The target is the carrier domain of the L-2-aminoadipate reductase large subunit from Candida glabrata.

Target sequence: SEFNQQEREIRDLWLECLPTKPTSISPEDSFFDLGGHSILATKMIFTVKKQLNVELPLGTIFKYPTIKAFAAEVSRLK

Starting nanobody, numbered sequentially along the chain: QVQLQESGGGLVQAGGSLRLSCAASGNVYDILRMGWYRQAPGKERELVASIELDGTTKYADSVKGRFTISRDNAKNTVYLQMNSLKPEDTAVYYCAADVVLWEGGRPVYEGPIYYWGQGTQVTVSS

The two are predicted to dock like this:
Amino acid sequence: SEFNQQEREIRDLWLECLPTKPTSISPEDSFFDLGGHSILATKMIFTVKKQLNVELPLGTIFKYPTIKAFAAEVSRLK
Amino acid sequence: QVQLQESGGGLVQAGGSLRLSCAASGNVYDILRMGWYRQAPGKERELVASIELDGTTKYADSVKGRFTISRDNAKNTVYLQMNSLKPEDTAVYYCAADVVLWEGGRPVYEGPIYYWGQGTQVTVSS
């Protein structure tokens, strides 16, 4: 699969966060299908704030659950 | 629909304790953050304490060391233990929550929109 730069950054953060490393990952994969859950979703918001300096609502991943959609929202707010 | 119901307020003498509860009901998938705010007559509503889904807490400086927020995720309920109460703590205390809804068989987030309770009066006499 093809990732742009923001999507690669998000992918790497999600892979560090998720409880089990998937055998493959694409920009269209959902955080929740990859093993994420509500606690990890809110922790990811703090990680994005800390590492990428972008502040997002706590529930943003529920609204934009794929790497592609979430990365686009992060880019929009930079 | 999400509803928040506060309880546990009342009249207490300075130095006393009260425990507030706030229970959430309705089409709640998860509550990402719950908090207590208070408003005294003639003053703006202010944050007292908040707690996130992972247990992370924040407190206003005026209540640190005296108030403790906690949550029971199984009951969708948050608690505020208020010790060493002062007349300055007199206010209406409101519960607020940032919520993921359960709609159409799936989680839906429309936030950051806080749902609010009706408030519970706390009065601390000298």
């Amino acid at each position: 699969s093809e990732f742009n730069q923001q999507e690669r950054e998000i992918r790497d953060l999600w892979l560090e966060c998720l409880p089990t490393k998937p055998t493959s990952i694409s920009p269209e994969d959902s955080f929740f299908d990859l093993g994420g859950h509500s606690i990890l979703a809110t922790k990811m918001i703090f990680t994005v704030k800390k590492q990428l300096n972008v502040e997002l609502p706590l529930g943003t991943i529920f609204k934009y659950p794929t790497i592609k959609a979430f990365a686009a929202e992060v880019s929009r707010l930079k | 629909q999400v509803q928040l119901q506060e309880s546990g307020g009342g009249l207490v003498q300075a130095g006393g304790s009260l425990r507030l509860s706030c229970a959430a009901s309705g089409n709640v998938y998860d509550i990402l953050r719950m908090g207590w705010y208070r408003q005294a007559p003639g003053k703006e509503r202010e944050l007292v304490a908040s707690i996130e889904l992972d247990g992370t807490t924040k407190y206003a400086d005026s209540v640190k060391g005296r108030f403790t927020i906690s949550r029971d995720n199984a009951k969708n309920t948050v608690y505020l233990q208020m010790n060493s109460l002062k007349p300055e703590d007199t206010a209406v205390y409101y519960c607020a929550a940032d919520v993921v809804l359960w709609e159409g068989g799936r989680p839906v987030y429309e936030g950051p929109i806080y749902y609010w309770g009706q408030g519970t009066q706390v009065t601390v006499s000298s």

All structures and effects described here are computational predictions, evaluated where the two proteins meet, and none has been measured.

Problem. The first mutant puts alanine in place of Asp30, a binder residue in CDR1 that lies against target Ser38 and hydrogen-bonds to it. How does it compare with its parent, the starting design?

Solution. It ranks about level, and the parent is kept. Ala30 only grazes Ser38 and the pose shifts. Binder Leu32 trades target Leu58 for Gly59 and Phe62, binder Leu53 trades target Ile39 for Thr42, and binder Arg33 leaves Leu58. The new packing may offset the lost hydrogen bond.

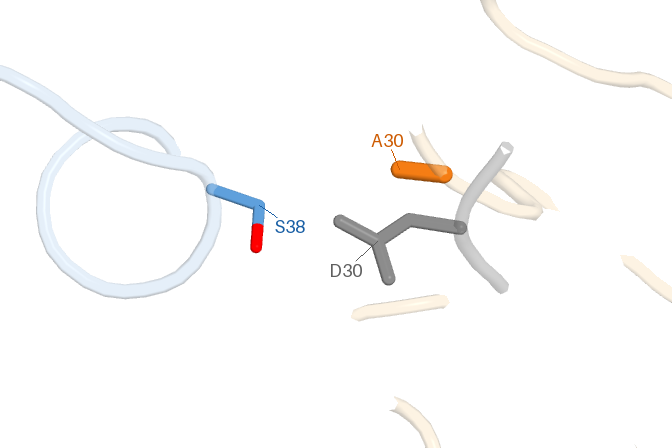
Alanine in place of Asp30 near target Ser38, with the old side chain gray, the new one orange and target residues blue. These views use one predicted model apiece and draw its polar contacts as dashes; a bond that most other predictions lack is treated as absent in the text.

Problem. Three binder swaps come together: serine in place of Tyr29, arginine in place of Asp98 and isoleucine in place of Pro112. Tyr29 rests on target Phe62, while in CDR3 Asp98 brushes target Leu58 and Pro112 sits against target Pro57. What happens?

Solution. The mutant ranks far lower and is dropped. No reliable binding pose emerges. Losing two rings and reversing a charge could each matter, but their effects cannot be separated.

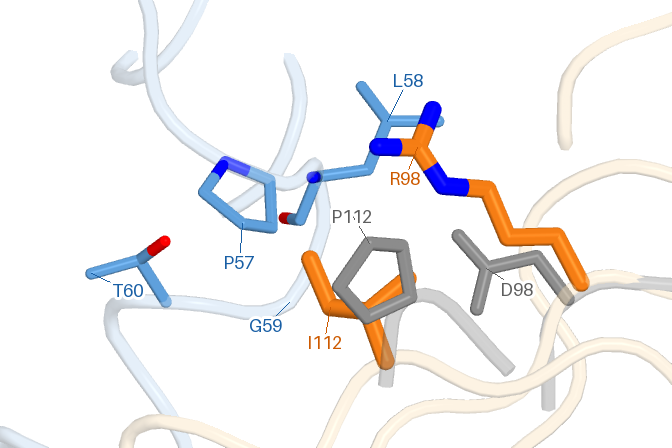
Arginine in place of Asp98 and isoleucine in place of Pro112, overlaid on the parent's pose beside target Pro57, Leu58, Gly59 and Thr60.

Problem. Binder Val100, in CDR3, contacts the ring of target Phe62. What does leucine in place of Val100 do?

Solution. Predicted affinity decreases sharply, so valine stays. The complex cannot be modelled with confidence. Both residues are hydrophobic, which suggests that shape matters: leucine is longer, branches farther from the backbone and may not fit beside Phe62.

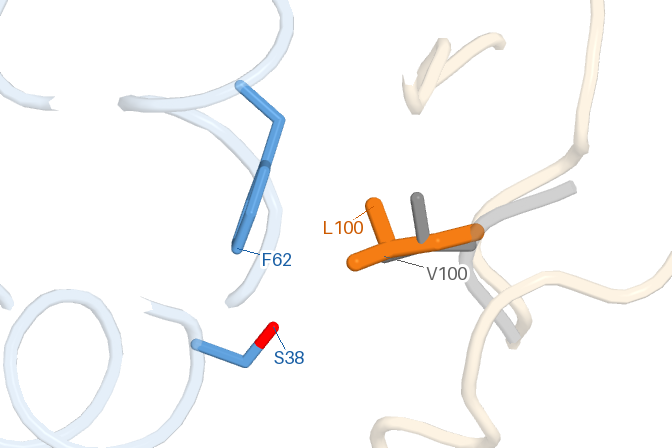
Leucine in place of Val100, with target Ser38 and Phe62.

Problem. Consider tyrosine in place of Arg33, isoleucine in place of Leu53 and glutamate in place of Ile113. Binder Arg33 lies along target Leu58, Leu53 in CDR2 touches target Ser38 and Ile39, and Ile113 has no consistent partner on the target. How does this mutant rank?

Solution. It ranks higher and becomes the parent, with all three swaps. Ile53 meets target Ile39 and Thr42, Tyr33 only skims Leu58, and Glu113 makes no lasting contact. Isoleucine may fit that helical surface better, but no single swap can be credited.

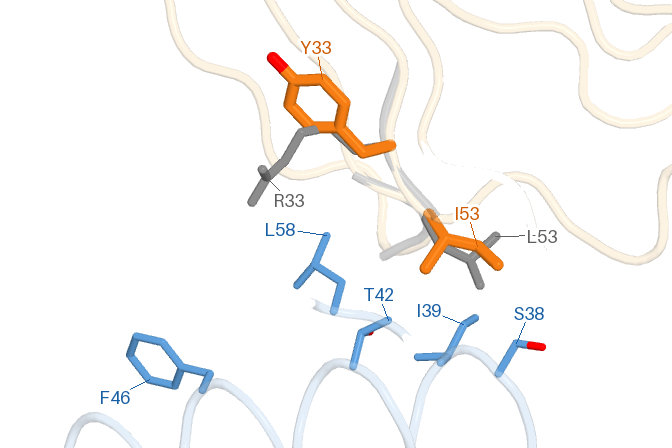
Isoleucine in place of Leu53 and tyrosine in place of Arg33, with target Ser38, Ile39, Thr42, Phe46 and Leu58.

Problem. Binder Tyr29, in CDR1, leans on target Phe62. What follows from threonine in place of Tyr29?

Solution. The mutant underperforms in silico and is set aside. Thr29 has no stable contact with the target, and binder Ile53 takes over from Asp30 in packing against target Ser38. Threonine is probably too short to reach Phe62 or find another partner.

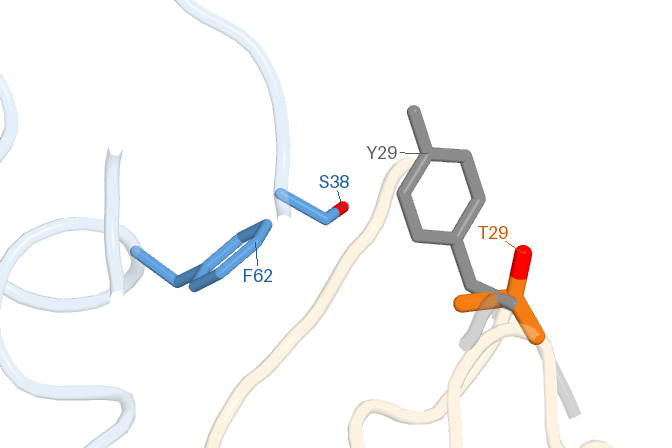
Threonine in place of Tyr29, with target Ser38 and Phe62.

Problem. Binder Asp30 still hydrogen-bonds to target Ser38 and rests against it. How does asparagine in place of Asp30 fare?

Solution. The swap is computed to be strongly unfavorable and is rejected. No dependable pose is found. Asparagine turns an acceptor oxygen into a donor group, which might clash with the local bonding pattern. Yet alanine was tolerated in the earlier parent, so lost charge alone is an unlikely cause, and the contacts leave the result unexplained.

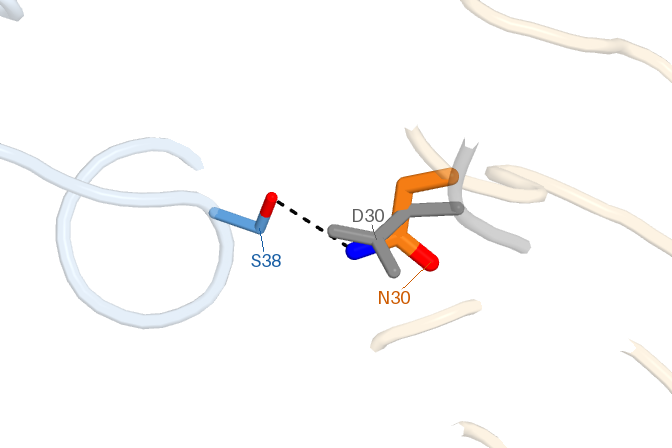
Asparagine in place of Asp30, beside target Ser38.

Problem. Binder Pro112 sits ring against ring with target Pro57. What is the effect of aspartate in place of Pro112?

Solution. Predicted affinity decreases greatly, and proline is retained. Asp112 holds no contact and the binder shifts. Its Leu32 moves from target Thr42 and Leu58 to Phe62, its Asp30 stops packing against target Ser38, and its Pro107 reaches target Phe32. Proline likely supplies both a nonpolar surface and a stiff turn, which aspartate cannot replace.

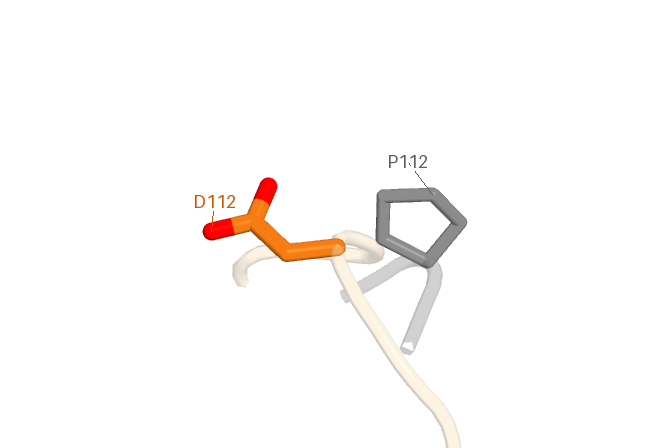
Aspartate in place of Pro112, with the old binder overlaid on the new pose and no target residue near enough to draw.

Problem. The backbone of binder Gly111, in CDR3, hydrogen-bonds to target Lys63. Where does a mutant with proline in place of Gly111 rank?

Solution. It ranks far below the parent, which stands. The prediction settles on no trustworthy pose. Glycine allows backbone angles that proline forbids, so the swap may distort the stretch that faces Lys63.

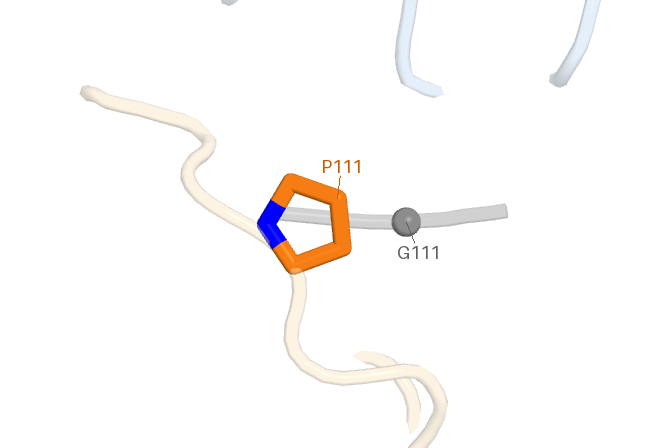
Proline in place of Gly111, with no target residue close enough to show.

Problem. This mutant has phenylalanine in place of Tyr29, asparagine in place of Asp30 and isoleucine in place of Leu32, all in CDR1. The old residues touch target Phe62, Ser38, and Thr42 with Leu58, respectively. What is the result?

Solution. It underperforms badly in silico and is discarded, with no credible pose. Asn30 was very costly alone and could account for this, so little is learned about the other two swaps.

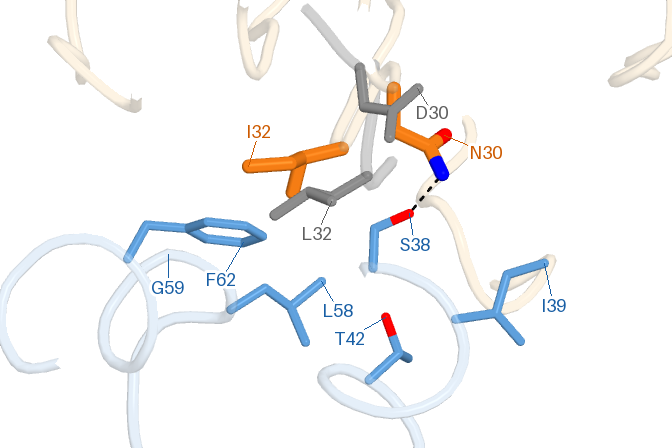
Isoleucine in place of Leu32 and asparagine in place of Asp30, with target Ser38, Ile39, Thr42, Leu58, Gly59 and Phe62.

Problem. Binder Ile53 nestles against target Ile39 and Thr42. What does serine in place of Ile53 do to the prediction?

Solution. Predicted affinity decreases steeply, so isoleucine remains. The binder can no longer be placed reliably. Leucine and isoleucine both cover part of this helix, and small, polar serine probably leaves its nonpolar surface exposed.

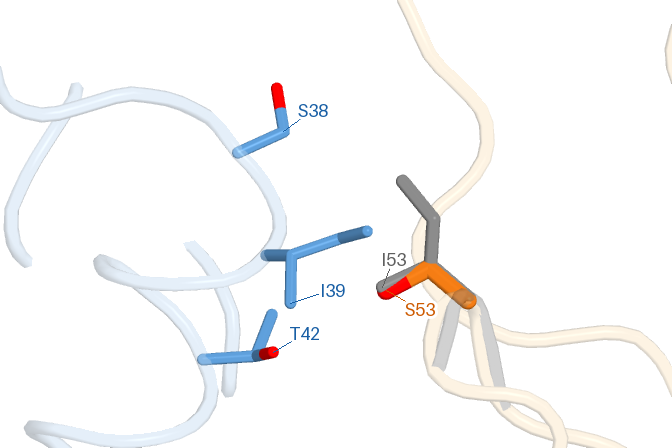
Serine in place of Ile53, overlaid on the parent's pose near target Ser38, Ile39 and Thr42.

Problem. The next mutant has arginine in place of Tyr29, the binder residue lying against target Phe62. How does it compare?

Solution. Predicted affinity is essentially unchanged, and the parent keeps its tyrosine. Arg29 gives up Phe62 and hydrogen-bonds to target Ser38, while binder Asp30 loses its packing there. Unlike threonine, arginine seems long enough to find a compensating contact.

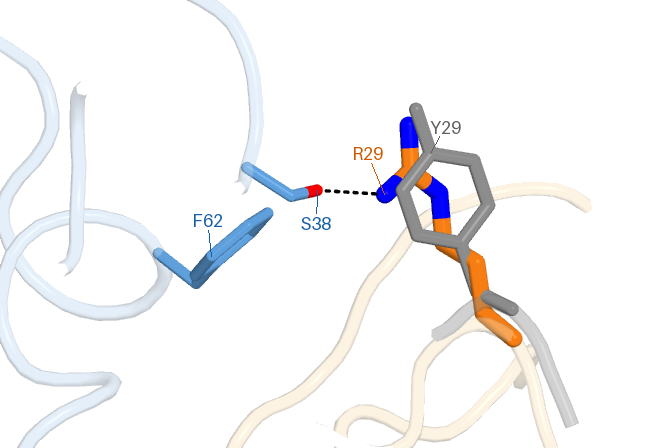
Arginine in place of Tyr29, with target Ser38 and Phe62.

Problem. Binder Met34, in CDR1, makes no regular contact with the target. What comes of threonine in place of Met34?

Solution. The swap is computed to be favorable, and this mutant becomes the parent. Thr34 has no regular contact either, so the interface does not explain the gain. This position usually points into a nanobody's core, and an indirect effect on CDR1 is possible.

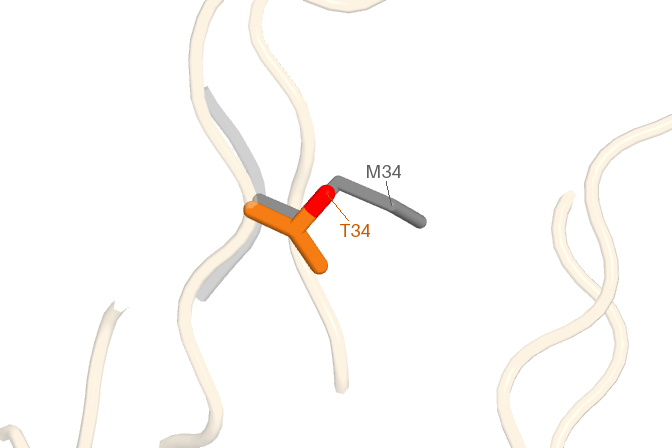
Threonine in place of Met34, with no target residue within drawing range.

Problem. Binder Glu52, in CDR2, touched target Phe46 in the starting design but has no firm contact in the current parent. How does tyrosine in place of Glu52 perform?

Solution. It outperforms the parent in silico and is carried forward. Tyr52 lies against target Phe46 and Leu58, a hydrophobic pair that plausibly suits an aromatic ring better than a carboxylate. Binder Tyr33, Ile53 and Asp54 also gain packing with target Leu58, Ser38 and Lys43, respectively, although binder Leu32 lets go of target Thr42.

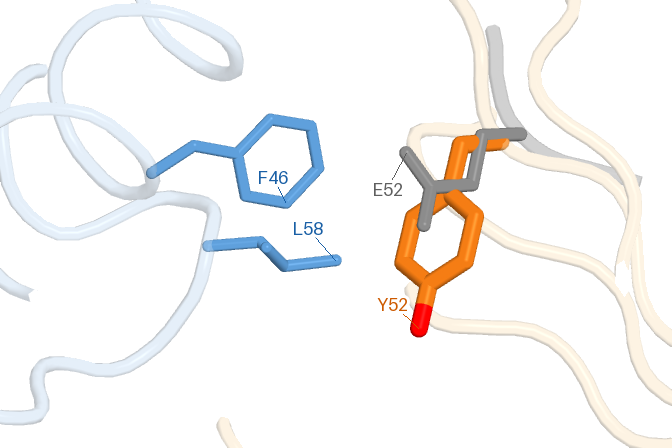
Tyrosine in place of Glu52, with target Phe46 and Leu58.

Problem. Take phenylalanine in place of Leu32, glycine in place of Tyr52 and tyrosine in place of Asp98. Binder Leu32 contacts target Leu58, Tyr52 covers both Leu58 and target Phe46, and Asp98 just reaches Leu58. What is the combined effect?

Solution. The mutant ranks much lower, and none of its swaps is kept. Its pose is too uncertain to interpret. Glycine removes a useful ring and the two new rings may crowd Leu58, but the blame cannot be apportioned.

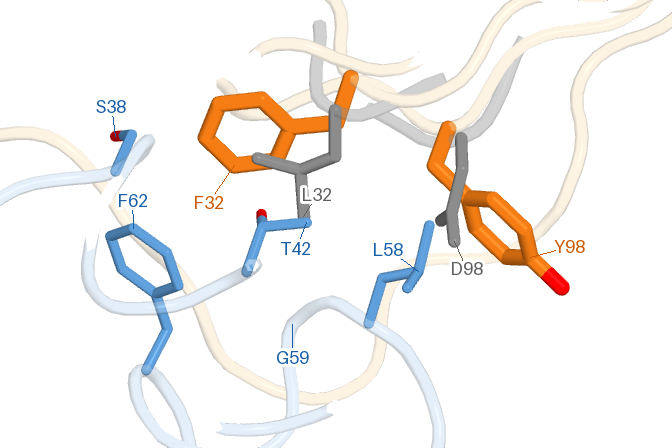
Phenylalanine in place of Leu32 and tyrosine in place of Asp98, overlaid on the parent's pose with target Ser38, Thr42, Leu58, Gly59 and Phe62.

Problem. Binder Tyr109, in CDR3, now spans target Pro57, Gly59, Phe62 and Lys63. What happens with methionine in place of Tyr109?

Solution. A large decrease in predicted affinity leaves the parent in place. Met109 keeps only Gly59. Binder Leu32 reaches target Phe62, but binder Tyr29 loses it, and the hydrogen bond from binder Gly111 to target Lys63 disappears. A flexible chain apparently cannot cover this surface as a broad ring does.

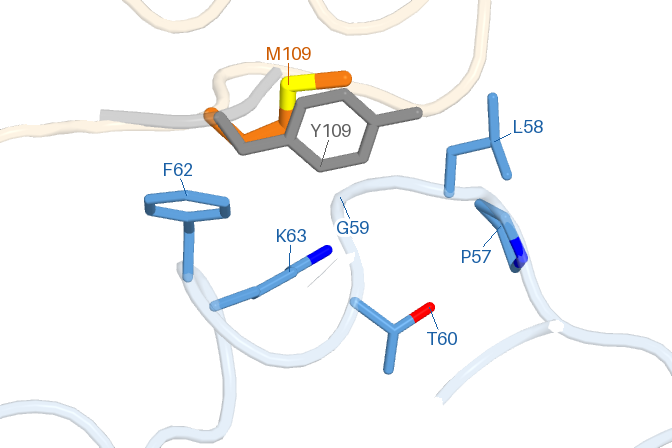
Methionine in place of Tyr109, with target Pro57, Gly59, Phe62 and Lys63.

Problem. With binder Tyr109 lying across the same target residues, what does lysine in place of Tyr109 do?

Solution. This swap is computed to be highly unfavorable, and tyrosine stays. Lys109 touches target Gly59 and Phe62. Binder Leu32 again displaces Tyr29 as a partner of Phe62, binder Gly111 loses its bond to target Lys63, and binder Asp54 leaves target Lys43. The resemblance to methionine points to the missing ring more than the added charge.

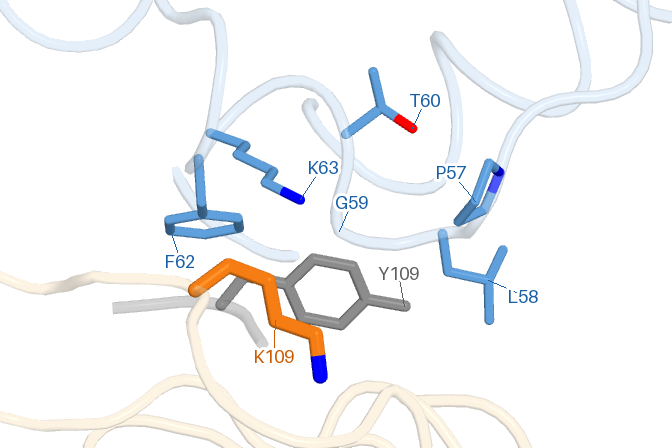
Lysine in place of Tyr109, with target Pro57, Gly59, Phe62 and Lys63.

Problem. Binder Leu32 rests against target Leu58. How does asparagine in place of Leu32 rank?

Solution. It ranks far lower and is not adopted. Asn32 still touches Leu58, so the contacts alone do not explain the drop. A polar amide is probably costly to bury against a hydrocarbon side chain that offers no hydrogen bond.

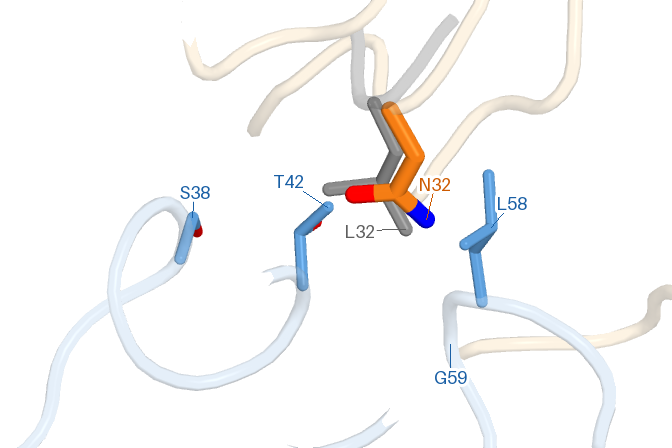
Asparagine in place of Leu32, with target Ser38, Thr42, Leu58 and Gly59.

The best design overall carries Tyr33, Thr34, Tyr52, Ile53 and Glu113. It ranks far higher than the starting nanobody, and its interface is predicted with confidence.

Final sequence: QVQLQESGGGLVQAGGSLRLSCAASGNVYDILYTGWYRQAPGKERELVASIYIDGTTKYADSVKGRFTISRDNAKNTVYLQMNSLKPEDTAVYYCAADVVLWEGGRPVYEGPEYYWGQGTQVTVSS

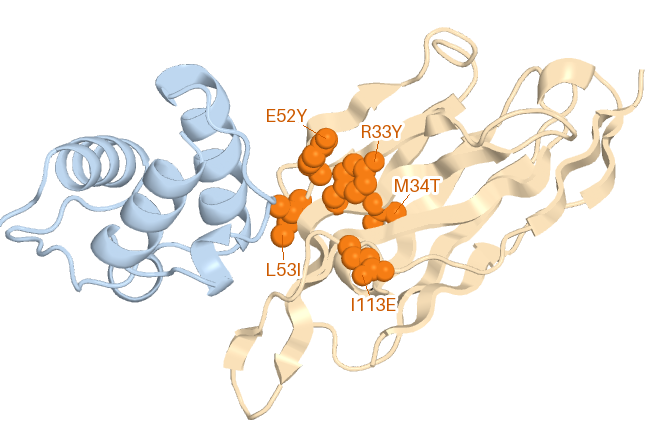
The final complex, with the target pale blue, the binder pale orange and side chains that differ from the start as orange spheres.

The predictions favor a binder that covers this target's nonpolar surfaces with closely fitted side chains. In CDR3, they favor a broad ring at Tyr109 across target Pro57, Gly59, Phe62 and Lys63, compact Val100 alongside Pro107 at Phe62, and Pro112 against Pro57. Gly111 is best left free to offer its backbone to target Lys63. In CDR2, they favor aromatic Tyr52 over target Phe46 and Leu58, and branched, hydrophobic Ile53 on the helix bearing target Ser38, Ile39 and Thr42.

In CDR1, nonpolar Leu32 is preferred against target Leu58, and Thr34 helps without a direct contact. Binder position 29 accepts a long side chain that reaches the target, either tyrosine or arginine. Binder Asp30 bonds to target Ser38, though alanine served about as well in the starting design.

The predictions argue against polar swaps at binder positions 32, 53 and 112, and against flexible chains at 109, threonine at 29 and proline at 111. They also disfavor two seemingly mild changes, leucine in place of Val100 and asparagine in place of Asp30.